# An antibody Fv at the surface of a fungal ACB domain

The target is an ACB domain-containing protein from leotiomyceta, possibly just one domain of it.

Target sequence: MPAQQSAEFKKAAEDSRKLKAKPTDNELLELYGLFKQGTQDPPFEQSKAPGMFELKEKAKRGAWEKVHKEGVTAANAQKKYVALVESLKKKYGHN

Starting antibody Fv: VH: QITLKESGPTLVKPTQTLTLTCTFSGFSLTTTLISVSWIRQPPGKALEWLASISWDDEKDYNPSLKSRLTVTKDTSKNQVVLTMTNMDPVDTATYYCARAEYFTLDYWGQGTLVTVSS VL: DIQMTQSPSSLSTSVGDRVTITCRASQDIKDNLAWYQQKPGKAPKLLIYDADSLQSGVASRFSGSGSGTDFTFTISSLQPEDVATYFCQQDHVYPFTFGQGTKLEIK

Structure prediction before any mutation:
Amino acid sequence: MPAQQSAEFKKAAEDSRKLKAKPTDNELLELYGLFKQGTQDPPFEQSKAPGMFELKEKAKRGAWEKVHKEGVTAANAQKKYVALVESLKKKYGHN
Amino acid sequence: QITLKESGPTLVKPTQTLTLTCTFSGFSLTTTLISVSWIRQPPGKALEWLASISWDDEKDYNPSLKSRLTVTKDTSKNQVVLTMTNMDPVDTATYYCARAEYFTLDYWGQGTLVTVSS
Amino acid sequence: DIQMTQSPSSLSTSVGDRVTITCRASQDIKDNLAWYQQKPGKAPKLLIYDADSLQSGVASRFSGSGSGTDFTFTISSLQPEDVATYFCQQDHVYPFTFGQGTKLEIK
């Protein structure tokens, strides 16, 4: 069941695509994991695992799994996502 | 500045074991998502990926050569070592080491030509 | 293994011309495709990653496009220093596999 998205979370998702420079791949994976946990569309246990040999898809799922196994709720994942995007806006600039 | 350099013998006899060392600087193999790969290029032919070793010590090998390959690392020396057994003249190639960041081979060494001949 | 089929194998054209090289994967690799330039006696140099992302420090006349199985590499206006062999490589699954290359020459 998809989680309700806060206005701040929706704004952060827009802003994350408007950074003046590309974040590191670790930063992008962290954003991915928080986004997936925050939206729950689908929830982690209802999602399909990627093929075991698909390298980047496996890394993305690992980033999501980390957030999920830490017990981060959808609401808290949205808050963490917002905080991370604000940090990246300071680091890289935005429009 | 990121650099990688291959070192080892340039002439090897058939059946011998080749040992190549990749010495790199400007990055650490302890950094998440960083790995080092070995790739070879026979004269006039396509590149062939051989093996990778990652920051979390995961090792991956080309299945067609897996029985002959071993890759190890020494992160304190910024080195990766490739060992390839039972060399044959068809293994004559330029051997490269390259850094991968999130699976993209973004920096390559200059390569070393290894000739396998009697 | 994922086979990468590249065309053409060689190309001769004039300075200022638009150059197009294609690469086909034997199965869906999403956008996990890189393009490299290799000059004689030199190591490959990464130009494009993730099908269409330009590597830092690479001239903007180079570009890439495509997803799935069909990919295109373009030089918008050929320069003398672009004489080289160009090849694609998939990083979707191990083993990484490469196209045979396109040798680019100037008339």

The site includes the target's helical residues Asp25, Asn26, Leu29 and Leu55 through Lys60, plus its loop residues Lys22, Phe53 and Glu54. All structures and outcomes here come from computational predictions of the interface, not from measurements.

HC and LC mark the binder's heavy and light chains, each numbered sequentially rather than by an antibody scheme. Every trial edits the parent sequence, meaning the best design so far, and is compared with it.

## The HC CDR3 loop

After HC Y102R / LC V93I, does the binder hold the target more or less tightly? Prediction: much less tightly, it seems.

In the parent sequence, HC Tyr102 lies against the target's Asp25, Leu29 and Lys56, bridging both stretches of the site, while LC Val93 touches target Phe53. The variant cannot be placed reliably on the target, and either edit could be responsible.

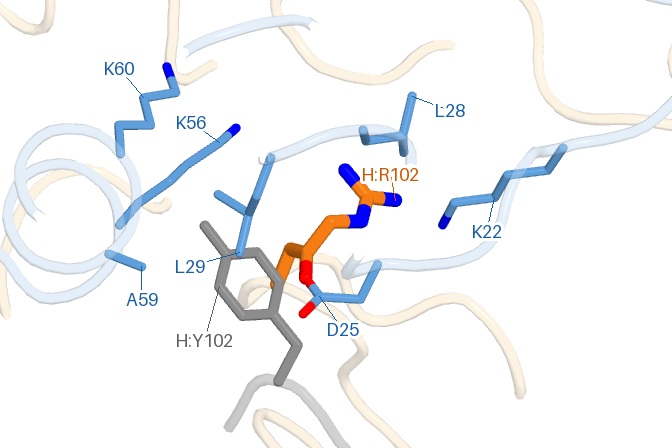
HC Y102R near target Asp25, Leu29 and Lys56, with the old side chain gray, the new one orange and target residues blue. The close-ups each come from a single predicted structure, whose polar contacts are dashed; the description keeps to bonds found in a majority of the models.

Could HC F103E / LC F96V boost binding? Prediction: no, it likely reduces binding sharply.

Both phenylalanines rest on target Leu55, and HC Phe103 also meets target Lys56. No dependable complex emerges after the edits. Trading two rings for a charge and a small side chain plausibly strips the leucine of its hydrophobic cover.

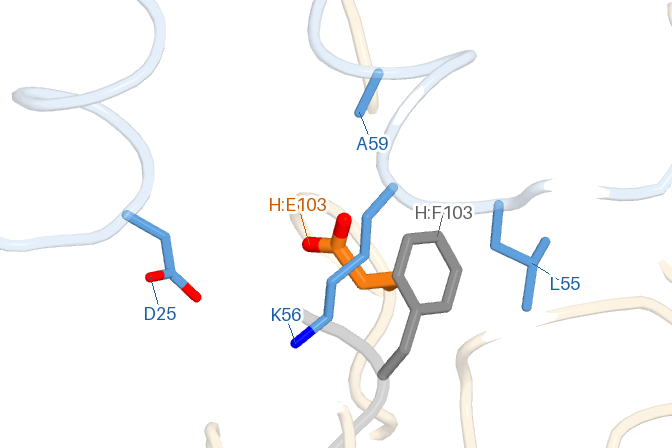
HC F103E beside target Leu55 and Lys56.

What happens when the binder carries HC F103W alone? Prediction: binding probably deteriorates badly.

Tryptophan keeps the position aromatic, yet the binding arrangement becomes uncertain. The space beside target Leu55 and Lys56 may be too tight for its larger ring system.

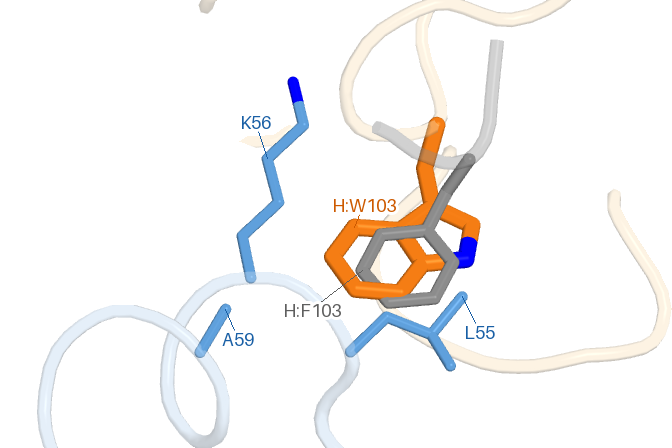
HC F103W with target Leu55, Lys56 and Ala59.

Could HC Y102K cost the binder some grip? Prediction: yes, the grip loosens greatly.

Lysine could in principle pair with target Asp25, but no trustworthy pose results. It probably cannot replace the broad surface that tyrosine lays against target Leu29 and Lys56.

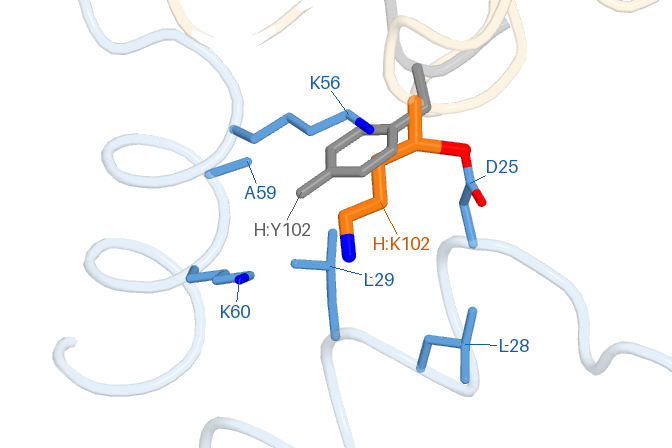
HC Y102K among target Asp25, Leu29 and Lys56.

After HC E101K, is binding stronger or weaker? Prediction: apparently neither, so the parent sequence stays.

HC Glu101 sits against target Asp25, acid beside acid. Lysine removes that pairing but only grazes the aspartate. LC Asp50 gains a salt bridge to target Lys22, while LC Tyr49 loses its hydrogen bond there and HC Thr32 loses its packing against target Asn26. These changes may cancel out.

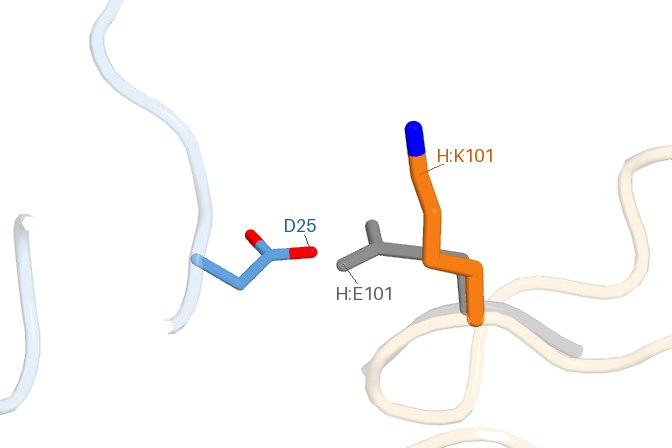
HC E101K next to target Asp25.

Could HC Y102E strengthen binding? Prediction: no, it likely weakens binding severely.

Glutamate, like lysine, leaves no reliable pose in place of the tyrosine's contacts. With both charges failing, loss of the ring is the simplest shared explanation.

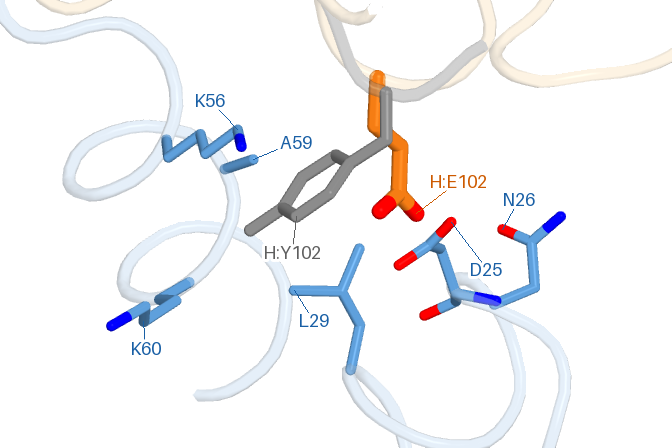
HC Y102E laid onto the parent's pose, near target Asp25, Leu29 and Lys56.

## Around target Phe53, Leu55 and Asn26

What happens to binding with LC H92N/Y94V? Prediction: it probably improves, and this becomes the parent sequence.

LC His92 had leaned on target Glu54 and made a backbone hydrogen bond with target Leu55, whereas asparagine only brushes this stretch. LC Val94 keeps the tyrosine's Leu55 contact and adds both packing and a backbone-to-backbone hydrogen bond with target Phe53.

Elsewhere, HC Asp60 reaches target Leu55, HC Pro63 meets target Phe53, and LC Asn32 hydrogen-bonds to target Lys56, although LC Tyr49 loses its bond to target Lys22. The smaller side chains may let the target settle more snugly between the two chains.

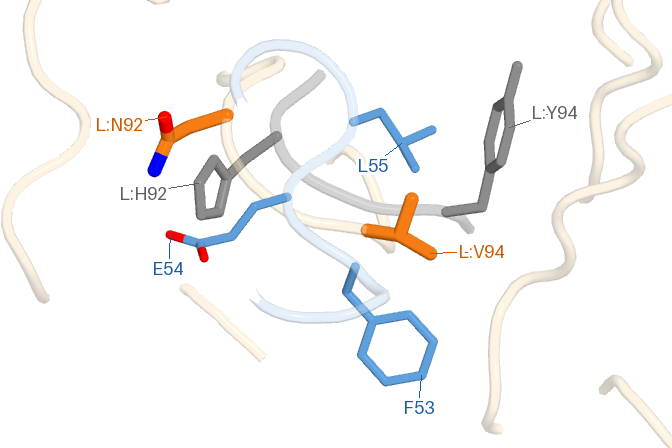
LC H92N/Y94V along target Phe53, Glu54 and Leu55.

Could HC T32N/D60N cost the binder some of its hold? Prediction: no, the hold tightens, and both edits carry forward.

HC Asn32 hydrogen-bonds to target Asn26, where threonine had packed. HC Asn60 keeps the contact with target Leu55 while removing a charge beside that hydrophobic side chain. Either change could account for the gain.

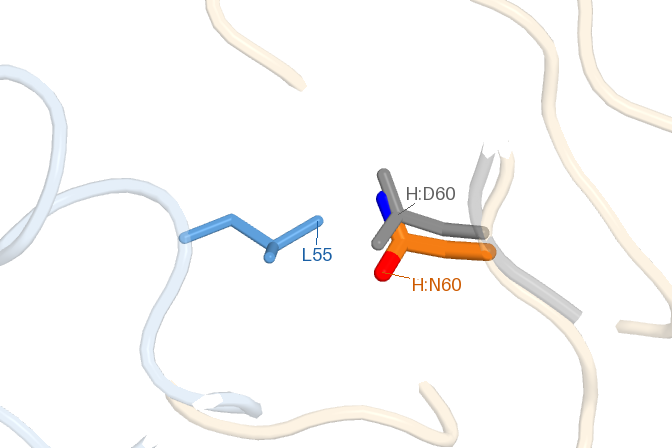
HC D60N against target Leu55.

After LC D91N/V94Y, does the binder attach more or less firmly? Prediction: binding looks unchanged, and the pair is not kept.

LC position 91 gives up its salt bridge to target Lys56. The restored LC Tyr94 touches target Leu55 but lacks valine's contacts with Phe53. HC Asn60 and Pro63 lose their packing, and HC Glu58 its salt bridge to target Lys58. New contacts may compensate, including HC Tyr102 with target Ala59 and a salt bridge from LC Lys30 to target Glu54.

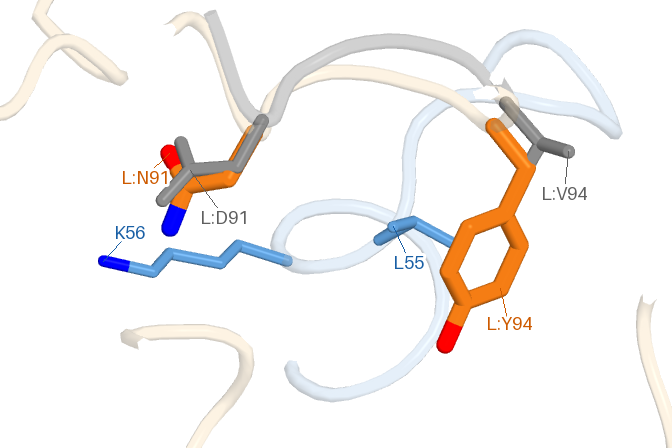
LC D91N/V94Y near target Leu55 and Lys56, with the old binder laid onto the new pose.

Could LC F96L enhance binding? Prediction: no, it likely reduces binding substantially.

Leucine is hydrophobic too, but it makes no consistent target contact and seems too short to take the ring's place against target Leu55. HC Pro63 also leaves target Phe53, and a new contact between LC Val93 and target Glu54 evidently does not make up the difference.

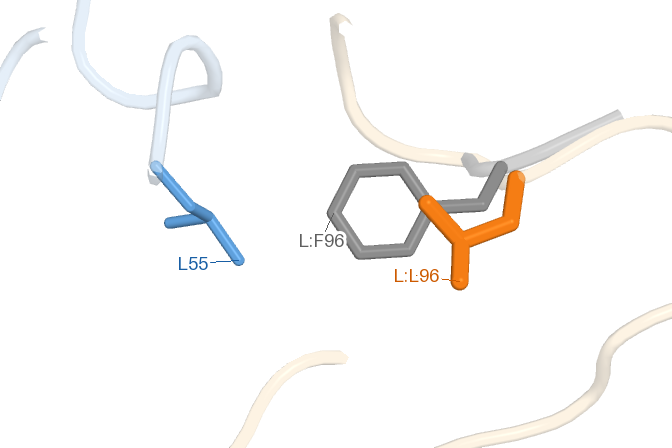
LC F96L beside target Leu55.

What does HC N60Y/E101D do to binding? Prediction: binding probably falls steeply.

HC Tyr60 still touches target Leu55, but the links from HC Glu58 to target Lys58 and HC Pro63 to target Phe53 disappear. HC Asp101 loses glutamate's packing against target Asp25 while keeping a like charge nearby. The added bulk, the shortened acid or both could be at fault.

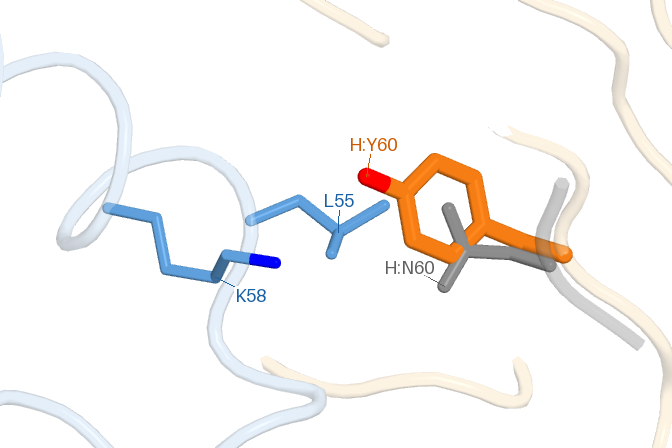
HC N60Y with target Leu55 and Lys58.

## Target Lys56 and its surroundings

Could HC N60I / LC N32Y weaken the binder's grip? Prediction: yes, the grip loosens.

HC Ile60 makes only glancing contact with target Leu55. LC Tyr32 gains hydrogen bonds to target Glu57 and Lys60 but drops asparagine's bond to Lys56, and LC Lys30 switches its salt bridge from target Glu57 to Glu54. The lost interactions may outweigh the new ones, though the edits cannot be separated.

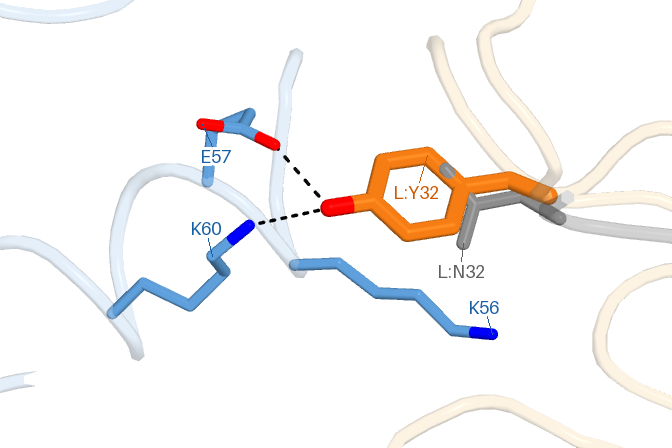
LC N32Y facing target Lys56, Glu57 and Lys60.

After LC D91N alone, is binding tighter or looser? Prediction: tighter, it seems, and the edit joins the parent sequence.

The salt bridge to target Lys56 becomes a hydrogen bond, which does not by itself explain a gain. LC Asp50 already pairs with that lysine, so a neutral partner may be cheaper to bury than a second acid. The same edit brought no gain alongside LC V94Y, suggesting that the tyrosine offset its benefit.

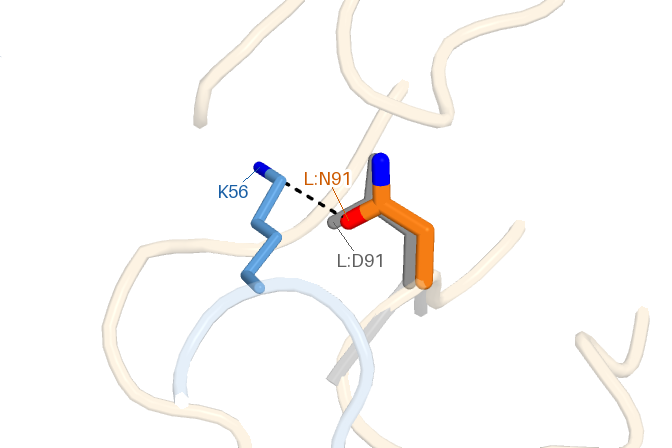
LC D91N next to target Lys56.

Could LC K30A/Y49P boost binding? Prediction: no, binding likely stays level, and the parent sequence stands.

LC Lys30 had formed a salt bridge with target Glu57, and the framework residue LC Tyr49 had rested against target Lys22. Neither replacement maintains a contact, so these interactions probably contribute little overall.

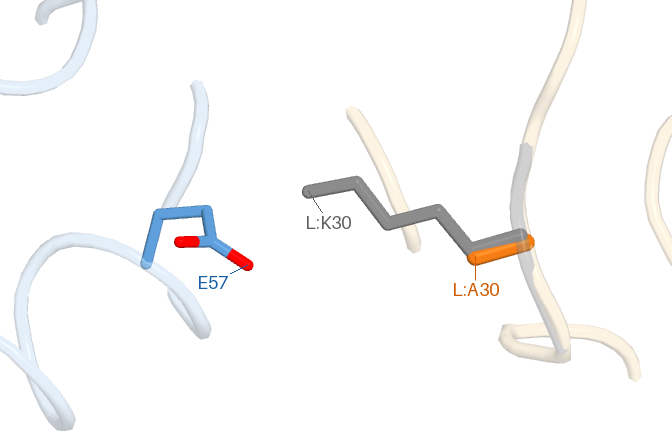
LC K30A near target Glu57.

What happens when the binder carries HC Y102D / LC N91L? Prediction: binding probably deteriorates greatly.

The edits remove the ring spanning target Asp25, Leu29 and Lys56, along with an amide bonded to that lysine, and no reliable complex remains. This fits the other charged replacements of HC Tyr102, although the leucine may share the blame.

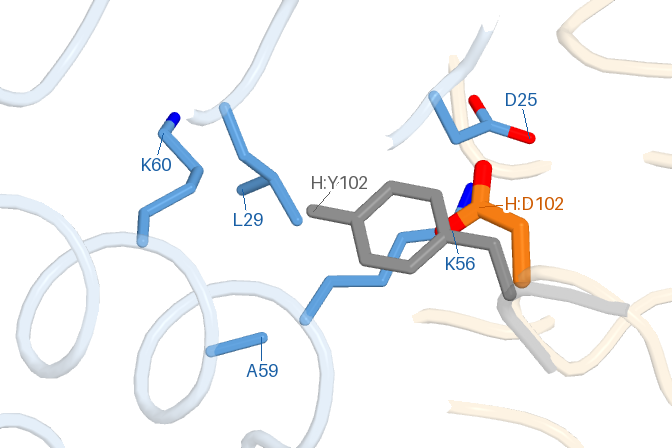
HC Y102D laid onto the parent's pose, with target Asp25, Leu29 and Lys56.

## The whole interface

The best design carries HC T32N/D60N and LC D91N/H92N/Y94V. It has a confidently modelled interface and is predicted to bind far better than the start.

Final sequence: VH: QITLKESGPTLVKPTQTLTLTCTFSGFSLTTNLISVSWIRQPPGKALEWLASISWDDEKNYNPSLKSRLTVTKDTSKNQVVLTMTNMDPVDTATYYCARAEYFTLDYWGQGTLVTVSS VL: DIQMTQSPSSLSTSVGDRVTITCRASQDIKDNLAWYQQKPGKAPKLLIYDADSLQSGVASRFSGSGSGTDFTFTISSLQPEDVATYFCQQNNVVPFTFGQGTKLEIK

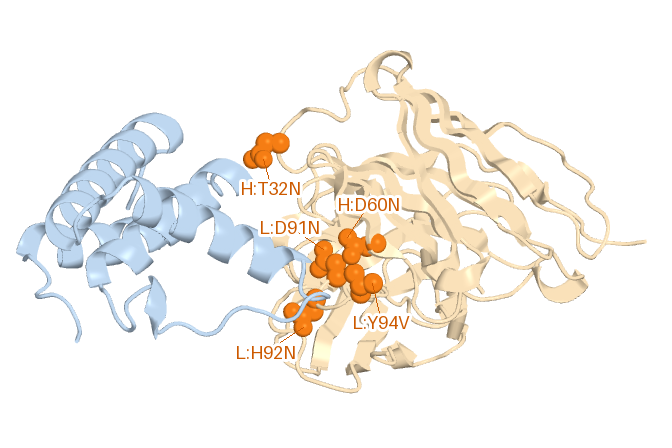
The final complex, with the target pale blue, the binder pale orange and side chains that differ from the start as orange spheres.

The predictions favor an aromatic core: HC Tyr102 across target Asp25, Leu29 and Lys56, with HC Phe103 and LC Phe96 around target Leu55. Beside that core, they favor a compact valine at LC 94 against target Phe53 and a neutral hydrogen-bonding asparagine at LC 91 for target Lys56, which keeps LC Asp50 as its charged partner. Asparagines at HC 32, HC 60 and LC 92 belong to favorable pairs of edits, though none was tested alone.

The changes to avoid, by these predictions, are a charge at HC 102, a larger ring at HC 103 and a shorter aliphatic side chain at LC 96. Tyrosine or isoleucine at HC 60 is also suspect, on paired evidence only. The contacts from LC 30 and LC 49 look expendable, so this target appears to reward a close fit around its Phe53, Leu55 and Lys56 more than additional salt bridges.